The surface covered by the binder combines a strand, the face of an arginine-rich helix and a neighboring loop. It belongs to a PAS/PAC sensor hybrid histidine kinase from Burkholderiaceae, of which the sequence below may be one domain. The binder was a nanobody, numbered here sequentially along its chain, as is the target. All structures and effects on binding were computational predictions, not measurements.

Target sequence: MIRALLVDDDVGPLEAIREVFEIHGFQVIVSNNGKSGLNEALQSLPDLVLTDWEMPQLDGVSLCRALRGNPRFGGVPLILISGKSPPPDGHLWDVFFKKPVDIRALEEVIRRLKRRRTD

Starting nanobody: QVKLEESGGGLVQAGGSLRLSCAASGSVSTIFVMGWFRQAPGKEREFVADIIIRIGKTYYADSVKGRFTIYRDNYKNTVYLQMNSLKPEDTAVYYCNALSNTGTEDYWGQGTQVTVSS

The predicted pose of the binder on its target:
Amino acid sequence: MIRALLVDDDVGPLEAIREVFEIHGFQVIVSNNGKSGLNEALQSLPDLVLTDWEMPQLDGVSLCRALRGNPRFGGVPLILISGKSPPPDGHLWDVFFKKPVDIRALEEVIRRLKRRRTD
Amino acid sequence: QVKLEESGGGLVQAGGSLRLSCAASGSVSTIFVMGWFRQAPGKEREFVADIIIRIGKTYYADSVKGRFTIYRDNYKNTVYLQMNSLKPEDTAVYYCNALSNTGTEDYWGQGTQVTVSS
Repeated sequence: MIRALLVDDDVGPLEAIREVFEIHGFQVIVSNNGKSGLNEALQSLPDLVLTDWEMPQLDGVSLCRALRGNPRFGGVPLILISGKSPPPDGHLWDVFFKKPVDIRALEEVIRRLKRRRTD
Repeated sequence: QVKLEESGGGLVQAGGSLRLSCAASGSVSTIFVMGWFRQAPGKEREFVADIIIRIGKTYYADSVKGRFTIYRDNYKNTVYLQMNSLKPEDTAVYYCNALSNTGTEDYWGQGTQVTVSS
């Protein structure tokens, strides 16, 4: 089963996103800040990470940077979401969604990502 | 906006090889994933292979796994599909495809014909 790690300090707004991932067959793991998200990624080795940008402890851009610098995550897609325009470090993630997240766009990305589990 | 141009199709005997190329131009830094679909006469377009541009992760349809290889030349913004051990069942128009890093723009090339004779 494909594992998705969702990281956001306010887990309420992620429920629609969680449901979309679960409908597409992902096991969803949720962390409520960037530091616990990083620890969870290292522990569970998810197949993808979706993170909110603005979070206490470790923000989403810093989380992406940490994961990108770790060879164990070289093949793991990173999705960043935010209420603001994309941050200037646009090469640290693979996909960006501005809130409110367009569910149709999310589903299109998810369809491309779930095929990756076999190779 | 992104524009995709395919090349490399043609006629080949069964067991032979071809390499398809897809050159991307325009806003190429916005591409999340590039790949190939194909459509045989009277059939639906089907997925062949793709590659996530930033991380190089690839995925293949079961029907081509082990025979086809997708890879990217980042300096040329070009994706290649090396097709080996070709079968008549591989005969189709092959389309290059790209999805933007926002998930909202889905780009298609014009297609290139691959014909495999027995």

In the starting model, the binder's CDR1 lay across strand and helix, CDR2 reached the loop and target Arg115 and Arg116, and CDR3 met target Phe96 and Arg112. Each variant was made from, and compared with, the best design so far, termed the working design.

## Variant 1: Phe32Val/Lys57Ser

Phe32Val/Lys57Ser ranked far lower than the starting design. Binder Phe32 in CDR1 had spanned target Asp94, Val95, Val109 and Leu113, whereas the shorter valine reached only Asp94 and Val95. In CDR2, serine gave up the lysine's packing against target Arg116. Either loss could have contributed, and the pair was discarded.

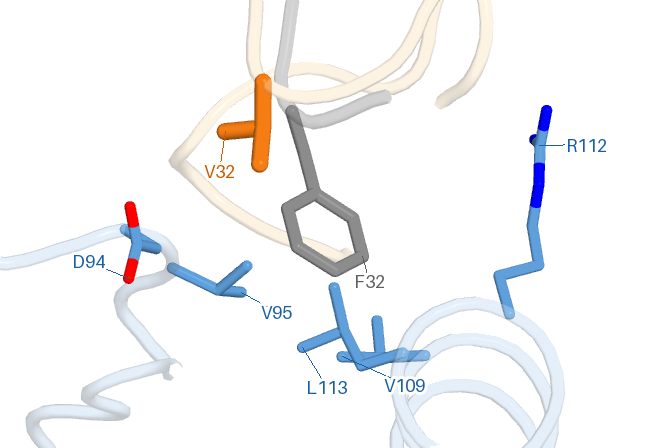
Phe32Val is shown with the old side chain in gray, the new one in orange, and target Asp94, Val95, Val109, Arg112 and Leu113 in blue. Dashes in these pictures mark polar contacts in a single prediction; the discussion ignores those that don't recur across predictions.

## Variant 2: Ser100Val

Ser100Val was strongly disfavored by the calculation. Neither side chain at this CDR3 position made a lasting target contact, so the effect was probably indirect. Binder Asp106 lost its salt bridge to target Arg112, and binder Phe32 lost target Val109, although CDR2 gained polar contacts. The starting design was retained.

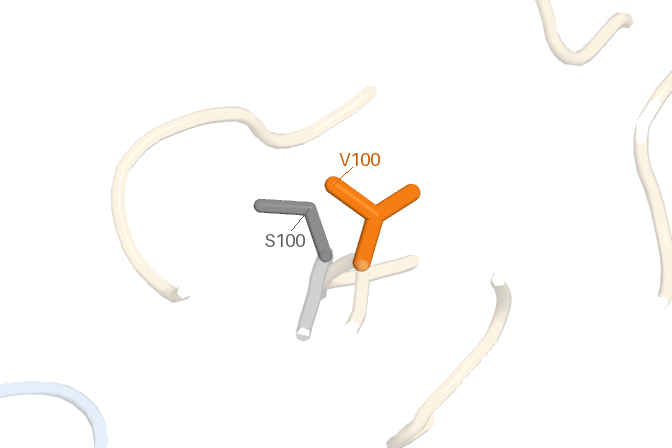
Ser100Val is shown with no target residue near enough to be drawn.

## Variant 3: Lys57Ser/Asp106Thr

The predicted effect of Lys57Ser/Asp106Thr was positive, and this became the working design. In CDR2, packing against target Arg116 gave way to a backbone hydrogen bond with it. In CDR3, binder Asp106 had formed a salt bridge with target Arg112 but also sat near the negative charge of target Glu108. Neutral threonine removed both interactions, so relief of repulsion may have outweighed the lost bridge. This comparison alone did not separate the swaps.

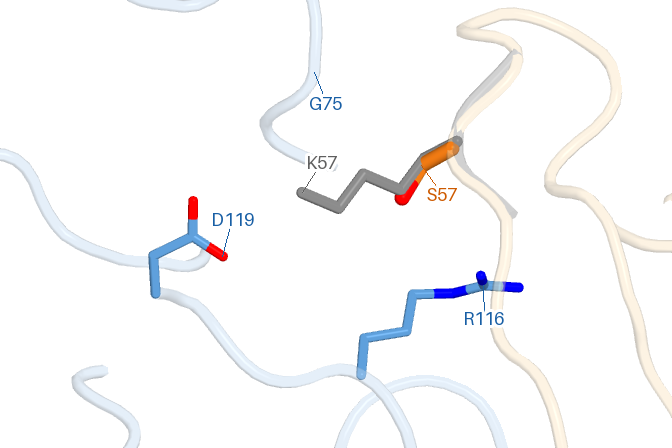
Lys57Ser is shown with target Gly75, Arg116 and Asp119.

## Variant 4: Ser57Tyr/Tyr59Arg/Asn97His

Ser57Tyr/Tyr59Arg/Asn97His ranked far lower and was dropped. The binder could not be placed reliably, leaving only the earlier contacts to interpret. In CDR2, Ser57 had hydrogen-bonded to target Arg116 and Tyr59 had lain against target Arg115 and Arg116, while CDR3 Asn97 had hydrogen-bonded to target Arg112. Another arginine plausibly suited this positive surface poorly, but no single swap could be blamed.

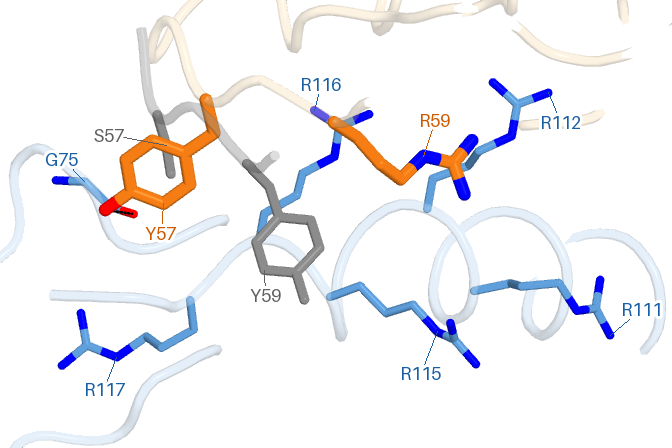
Tyr59Arg and Ser57Tyr are shown with target residues including Arg112, Arg115 and Arg116.

## Variant 5: Phe32Ser

Phe32Ser had a large negative predicted effect and was not kept. No dependable binding arrangement emerged. A small polar side chain in CDR1 probably could not replace the ring's cover of the hydrophobic patch formed by target Val95, Val109 and Leu113.

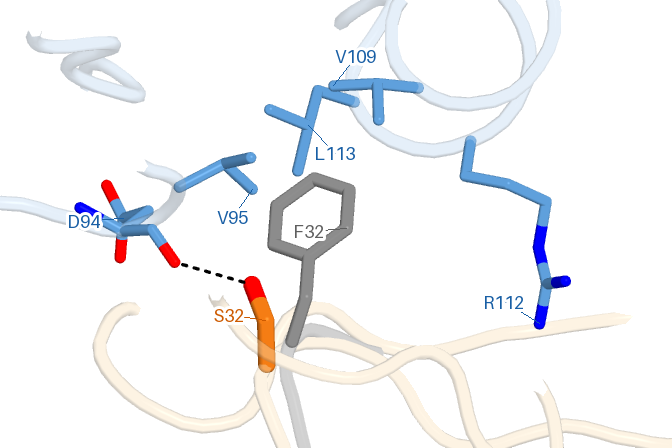
Phe32Ser is shown with target Asp94, Val95, Val109, Arg112 and Leu113.

## Variant 6: Asn101Ala/Gly103Phe/Thr104Met

The calculation strongly disfavored Asn101Ala/Gly103Phe/Thr104Met, and the working design stood. The variant's position on the target was uncertain. Previously, binder Asn101 had made a backbone-to-backbone hydrogen bond with target Phe96, while binder Gly103 and Thr104 had grazed the region around target Ala105. Added bulk or the loss of a flexible glycine may have kept CDR3 from lying along the strand.

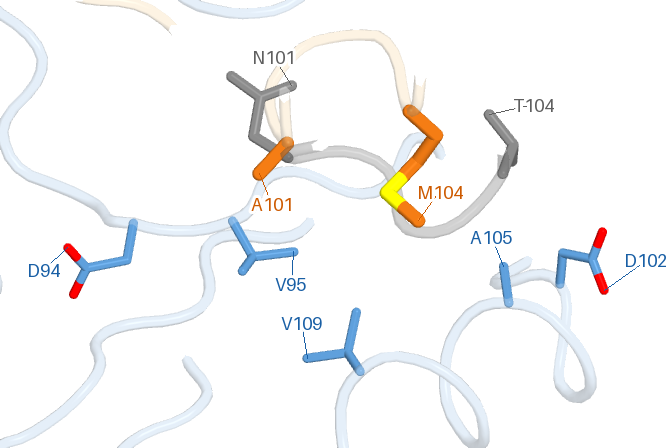
Asn101Ala and Thr104Met are shown with target Asp94, Val95, Asp102, Ala105 and Val109.

## Variant 7: Arg54Tyr/Tyr59Asp/Leu99His

Arg54Tyr/Tyr59Asp/Leu99His ranked far below the working design and was set aside. In CDR2, Tyr54 still rested against target His91 but lost the arginine's hydrogen bond to that backbone and its packing with target Asp94. Binder Asp59 lost the tyrosine's hydrogen bond to the backbone of target Arg115. In CDR3, His99 only skimmed target Glu108, Val109 and Arg112, where leucine had fitted closely. Any of these losses could have mattered.

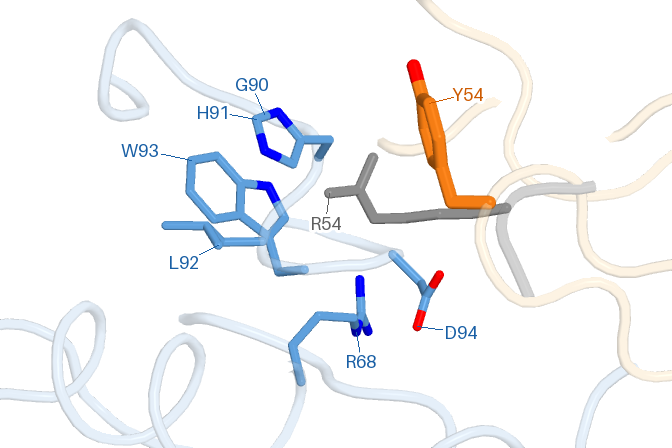
Arg54Tyr is shown with target residues including Arg68, His91 and Asp94.

## Variant 8: Phe32Val

Phe32Val ranked higher and was carried forward. Valine again touched only target Asp94 and Val95, but the binder shifted. Its framework Phe37 and CDR2 Asp50 closed against target Arg112, the aspartate forming a salt bridge, while some packing with target Pro77, Asp94 and Arg115 was lost. Better enclosure of Arg112 may have compensated for the smaller side chain. This sequence differed from variant 1 only by Asp106Thr, so that swap made a large predicted difference in this background.

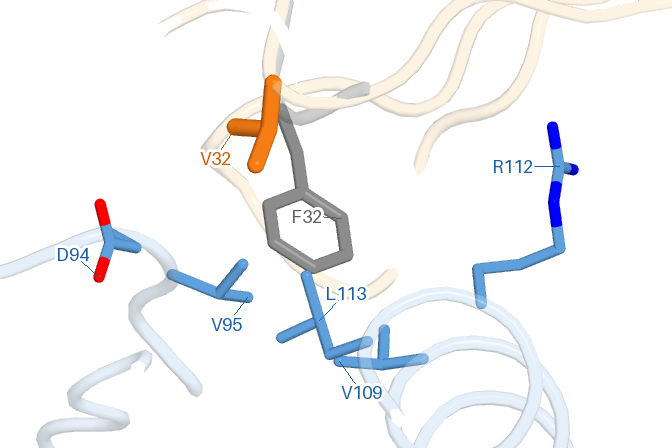
Phe32Val is shown beside target Asp94, Val95, Val109, Arg112 and Leu113.

## Variant 9: Thr102Asp

For Thr102Asp, the predicted effect was strongly negative, and the swap was not adopted. Both side chains at this CDR3 position made only glancing contact around target Phe96. The binder shifted, however, and its Asp50 lost packing with target Arg112, while its Arg54 left target Arg68 and Gly74 for Gly90 and His91. The penalty may have come from this rearrangement.

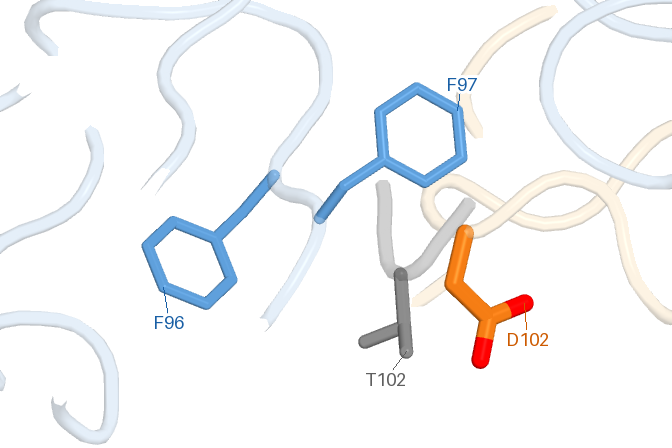
Thr102Asp is shown with target Phe96 and Phe97.

## Variant 10: Met34Arg/Leu99Ala

Met34Arg/Leu99Ala was heavily disfavored and discarded. The prediction did not settle on a reliable complex. Alanine removed most of the CDR3 side chain that had lain against target Val109 and Arg112, and the CDR1 swap put a positive charge where methionine had brushed that same arginine. Lost packing and charge repulsion were both plausible causes.

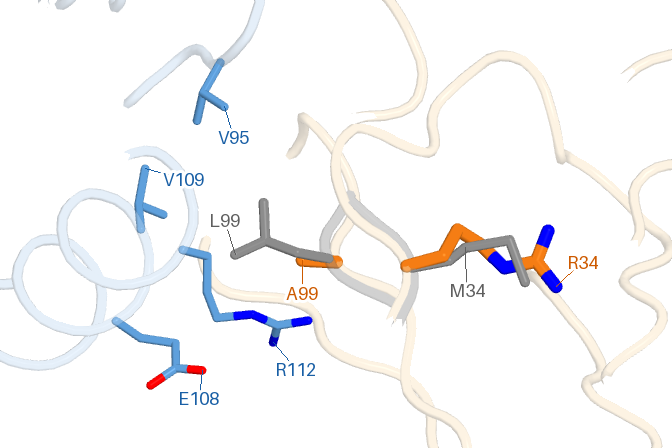
Leu99Ala and Met34Arg are laid onto the earlier design's pose, with target Val95, Glu108, Val109 and Arg112.

## Variant 11: Asn101Tyr

Asn101Tyr ranked far lower, leaving the working design unchanged. The binder's placement was too uncertain to assign new contacts. The earlier hydrogen bond to target Phe96 used backbone atoms that tyrosine also has, so it did not by itself explain the result. The larger side chain may have altered the preferred shape of CDR3.

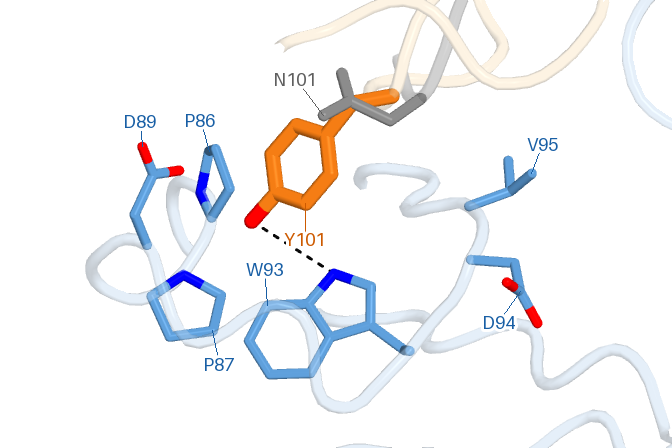
Asn101Tyr is shown with target residues including Trp93, Asp94 and Val95.

## Variant 12: Leu99Val

Leu99Val had a strongly negative predicted effect and was dropped. No trustworthy pose was obtained. Valine is hydrophobic but shorter than leucine and branches closer to the backbone, suggesting that this CDR3 position needed leucine's reach and shape to meet target Val109 and Arg112.

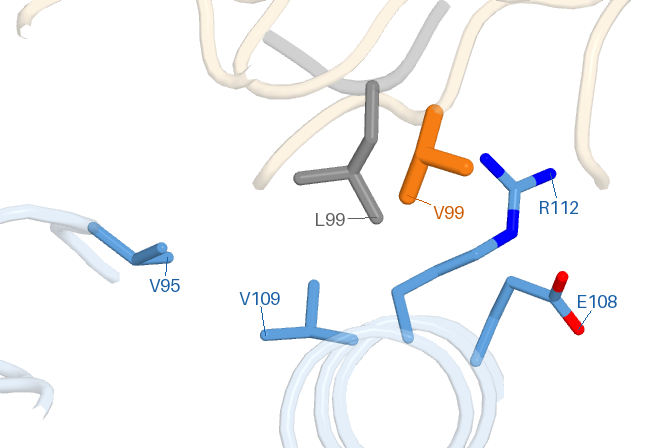
Leu99Val is shown with target Val95, Glu108, Val109 and Arg112.

## Variant 13: Val32Met/Val33Leu/Met34Thr

Val32Met/Val33Leu/Met34Thr ranked lower and was not retained. In CDR1, Met32 added contact with target Leu113, Leu33 stayed against target Arg112, and Thr34 lost a marginal contact with that arginine. The binder shifted, gaining contacts with target Pro77, Arg115 and Arg116, but its Asp50 lost packing with target Arg112 and its Arg54 left target Arg68 and Gly74. Extra bulk in CDR1 may have displaced a more favorable arrangement.

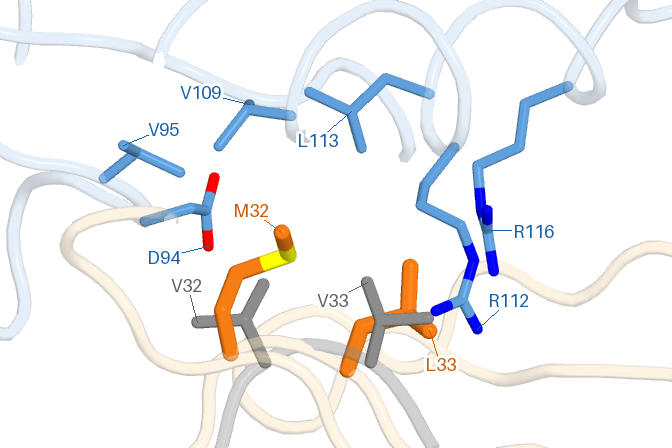
Val32Met and Val33Leu are shown with target residues including Val95, Arg112 and Leu113.

## Variant 14: Ser100Val/Thr102Asp/Glu105Lys

Ser100Val/Thr102Asp/Glu105Lys was favored by the calculation and became the working design. Like the CDR3 residues they replaced, Val100 and Asp102 only brushed target Val95 and Phe96, respectively, and Lys105 had no persistent target partner. The unchanged binder Thr104 gained packing against target Phe97, which suggested an adjustment of the loop. Ser100Val and Thr102Asp had each ranked far lower alone, the former in an earlier background. Glu105Lys was never tested alone, so the gain could be assigned only to the combination.

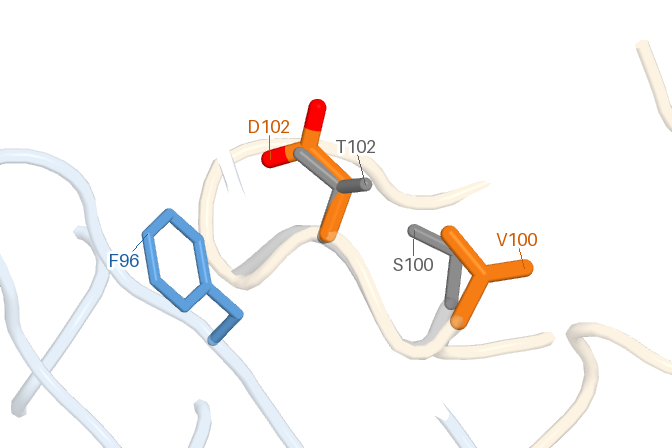
Thr102Asp and Ser100Val are shown with target Phe96.

## Variant 15: Asn101Tyr

In the new background, Asn101Tyr ranked lower, and asparagine was kept. Tyrosine preserved the backbone hydrogen bond to target Phe96 and added packing against target Trp93 and Phe96. These contacts did not account for the decline, although a cost to CDR3 conformation would fit both tests of this swap.

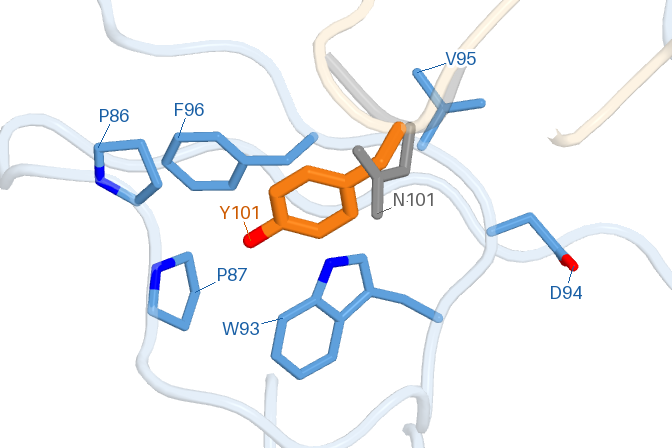
Asn101Tyr is shown with target residues including Trp93 and Phe96.

## Variant 16: Val33Leu/Thr58Leu

The calculation disfavored Val33Leu/Thr58Leu, and neither swap was kept. CDR1 Leu33 remained against target Arg112, while the faint contact of CDR2 position 58 moved from target Arg115 to Arg116. Binder Phe47 gained contact with target Arg115, but binder Asp50 lost its salt bridge to that residue, and binder Ile52 lost target Leu113 and Arg115. The larger side chains may have loosened the fit of CDR2.

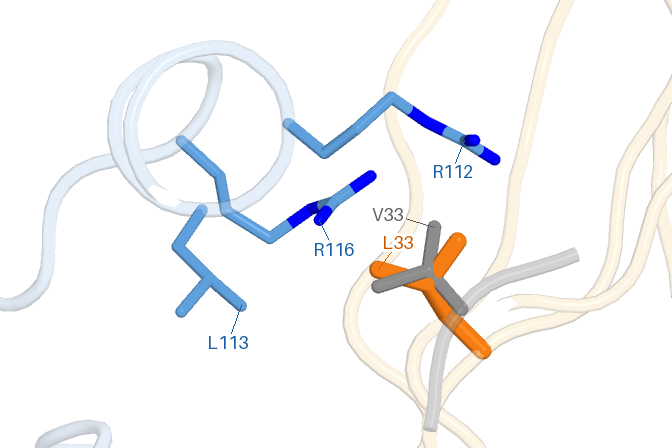
Val33Leu is shown with target Arg112, Leu113 and Arg116.

## Final design and predicted preferences

Variant 14 was the best overall, ranking far higher than the start with a confidently predicted interface. It carried Phe32Val/Lys57Ser/Ser100Val/Thr102Asp/Glu105Lys/Asp106Thr.

Final nanobody: QVKLEESGGGLVQAGGSLRLSCAASGSVSTIVVMGWFRQAPGKEREFVADIIIRIGSTYYADSVKGRFTIYRDNYKNTVYLQMNSLKPEDTAVYYCNALVNDGTKTYWGQGTQVTVSS

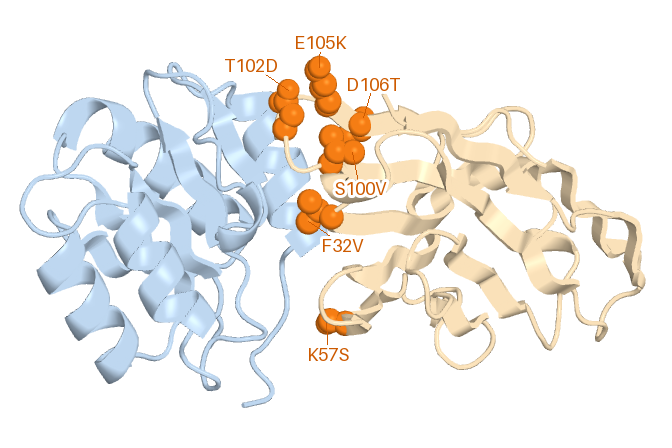
The final complex is shown with the target in pale blue, the binder in pale orange and the side chains that differ from the start as orange spheres.

The predictions favored a binder that surrounded target Arg112 with nonpolar packing from its Val33, Phe37 and Leu99 and a hydrogen bond from its Asn97. The acidic binder Asp50 bridged target Arg112 and Arg115, and the binder's hydrophobic Ile52 and small polar Ser57 also held Arg115. Binder Arg54 linked target Gly74 and Asp94. Along the strand, binder Asn101 and Gly103 paired with the backbone of target Phe96, and binder Thr104 lay against target Phe97. Many of these roles rested on modelled contacts rather than isolated swaps.

The clearest predicted preferences in the binder were leucine over valine at position 99, asparagine over tyrosine at 101, and a hydrophobic residue at 32. Valine was favored at 32 when position 106, near target Glu108, was neutral threonine rather than aspartate. The calculations argued against serine at 32 and shortening residue 99. Less directly, because the swaps came in groups, they also disfavored added bulk at 33 or 103 and new arginines facing the target's own.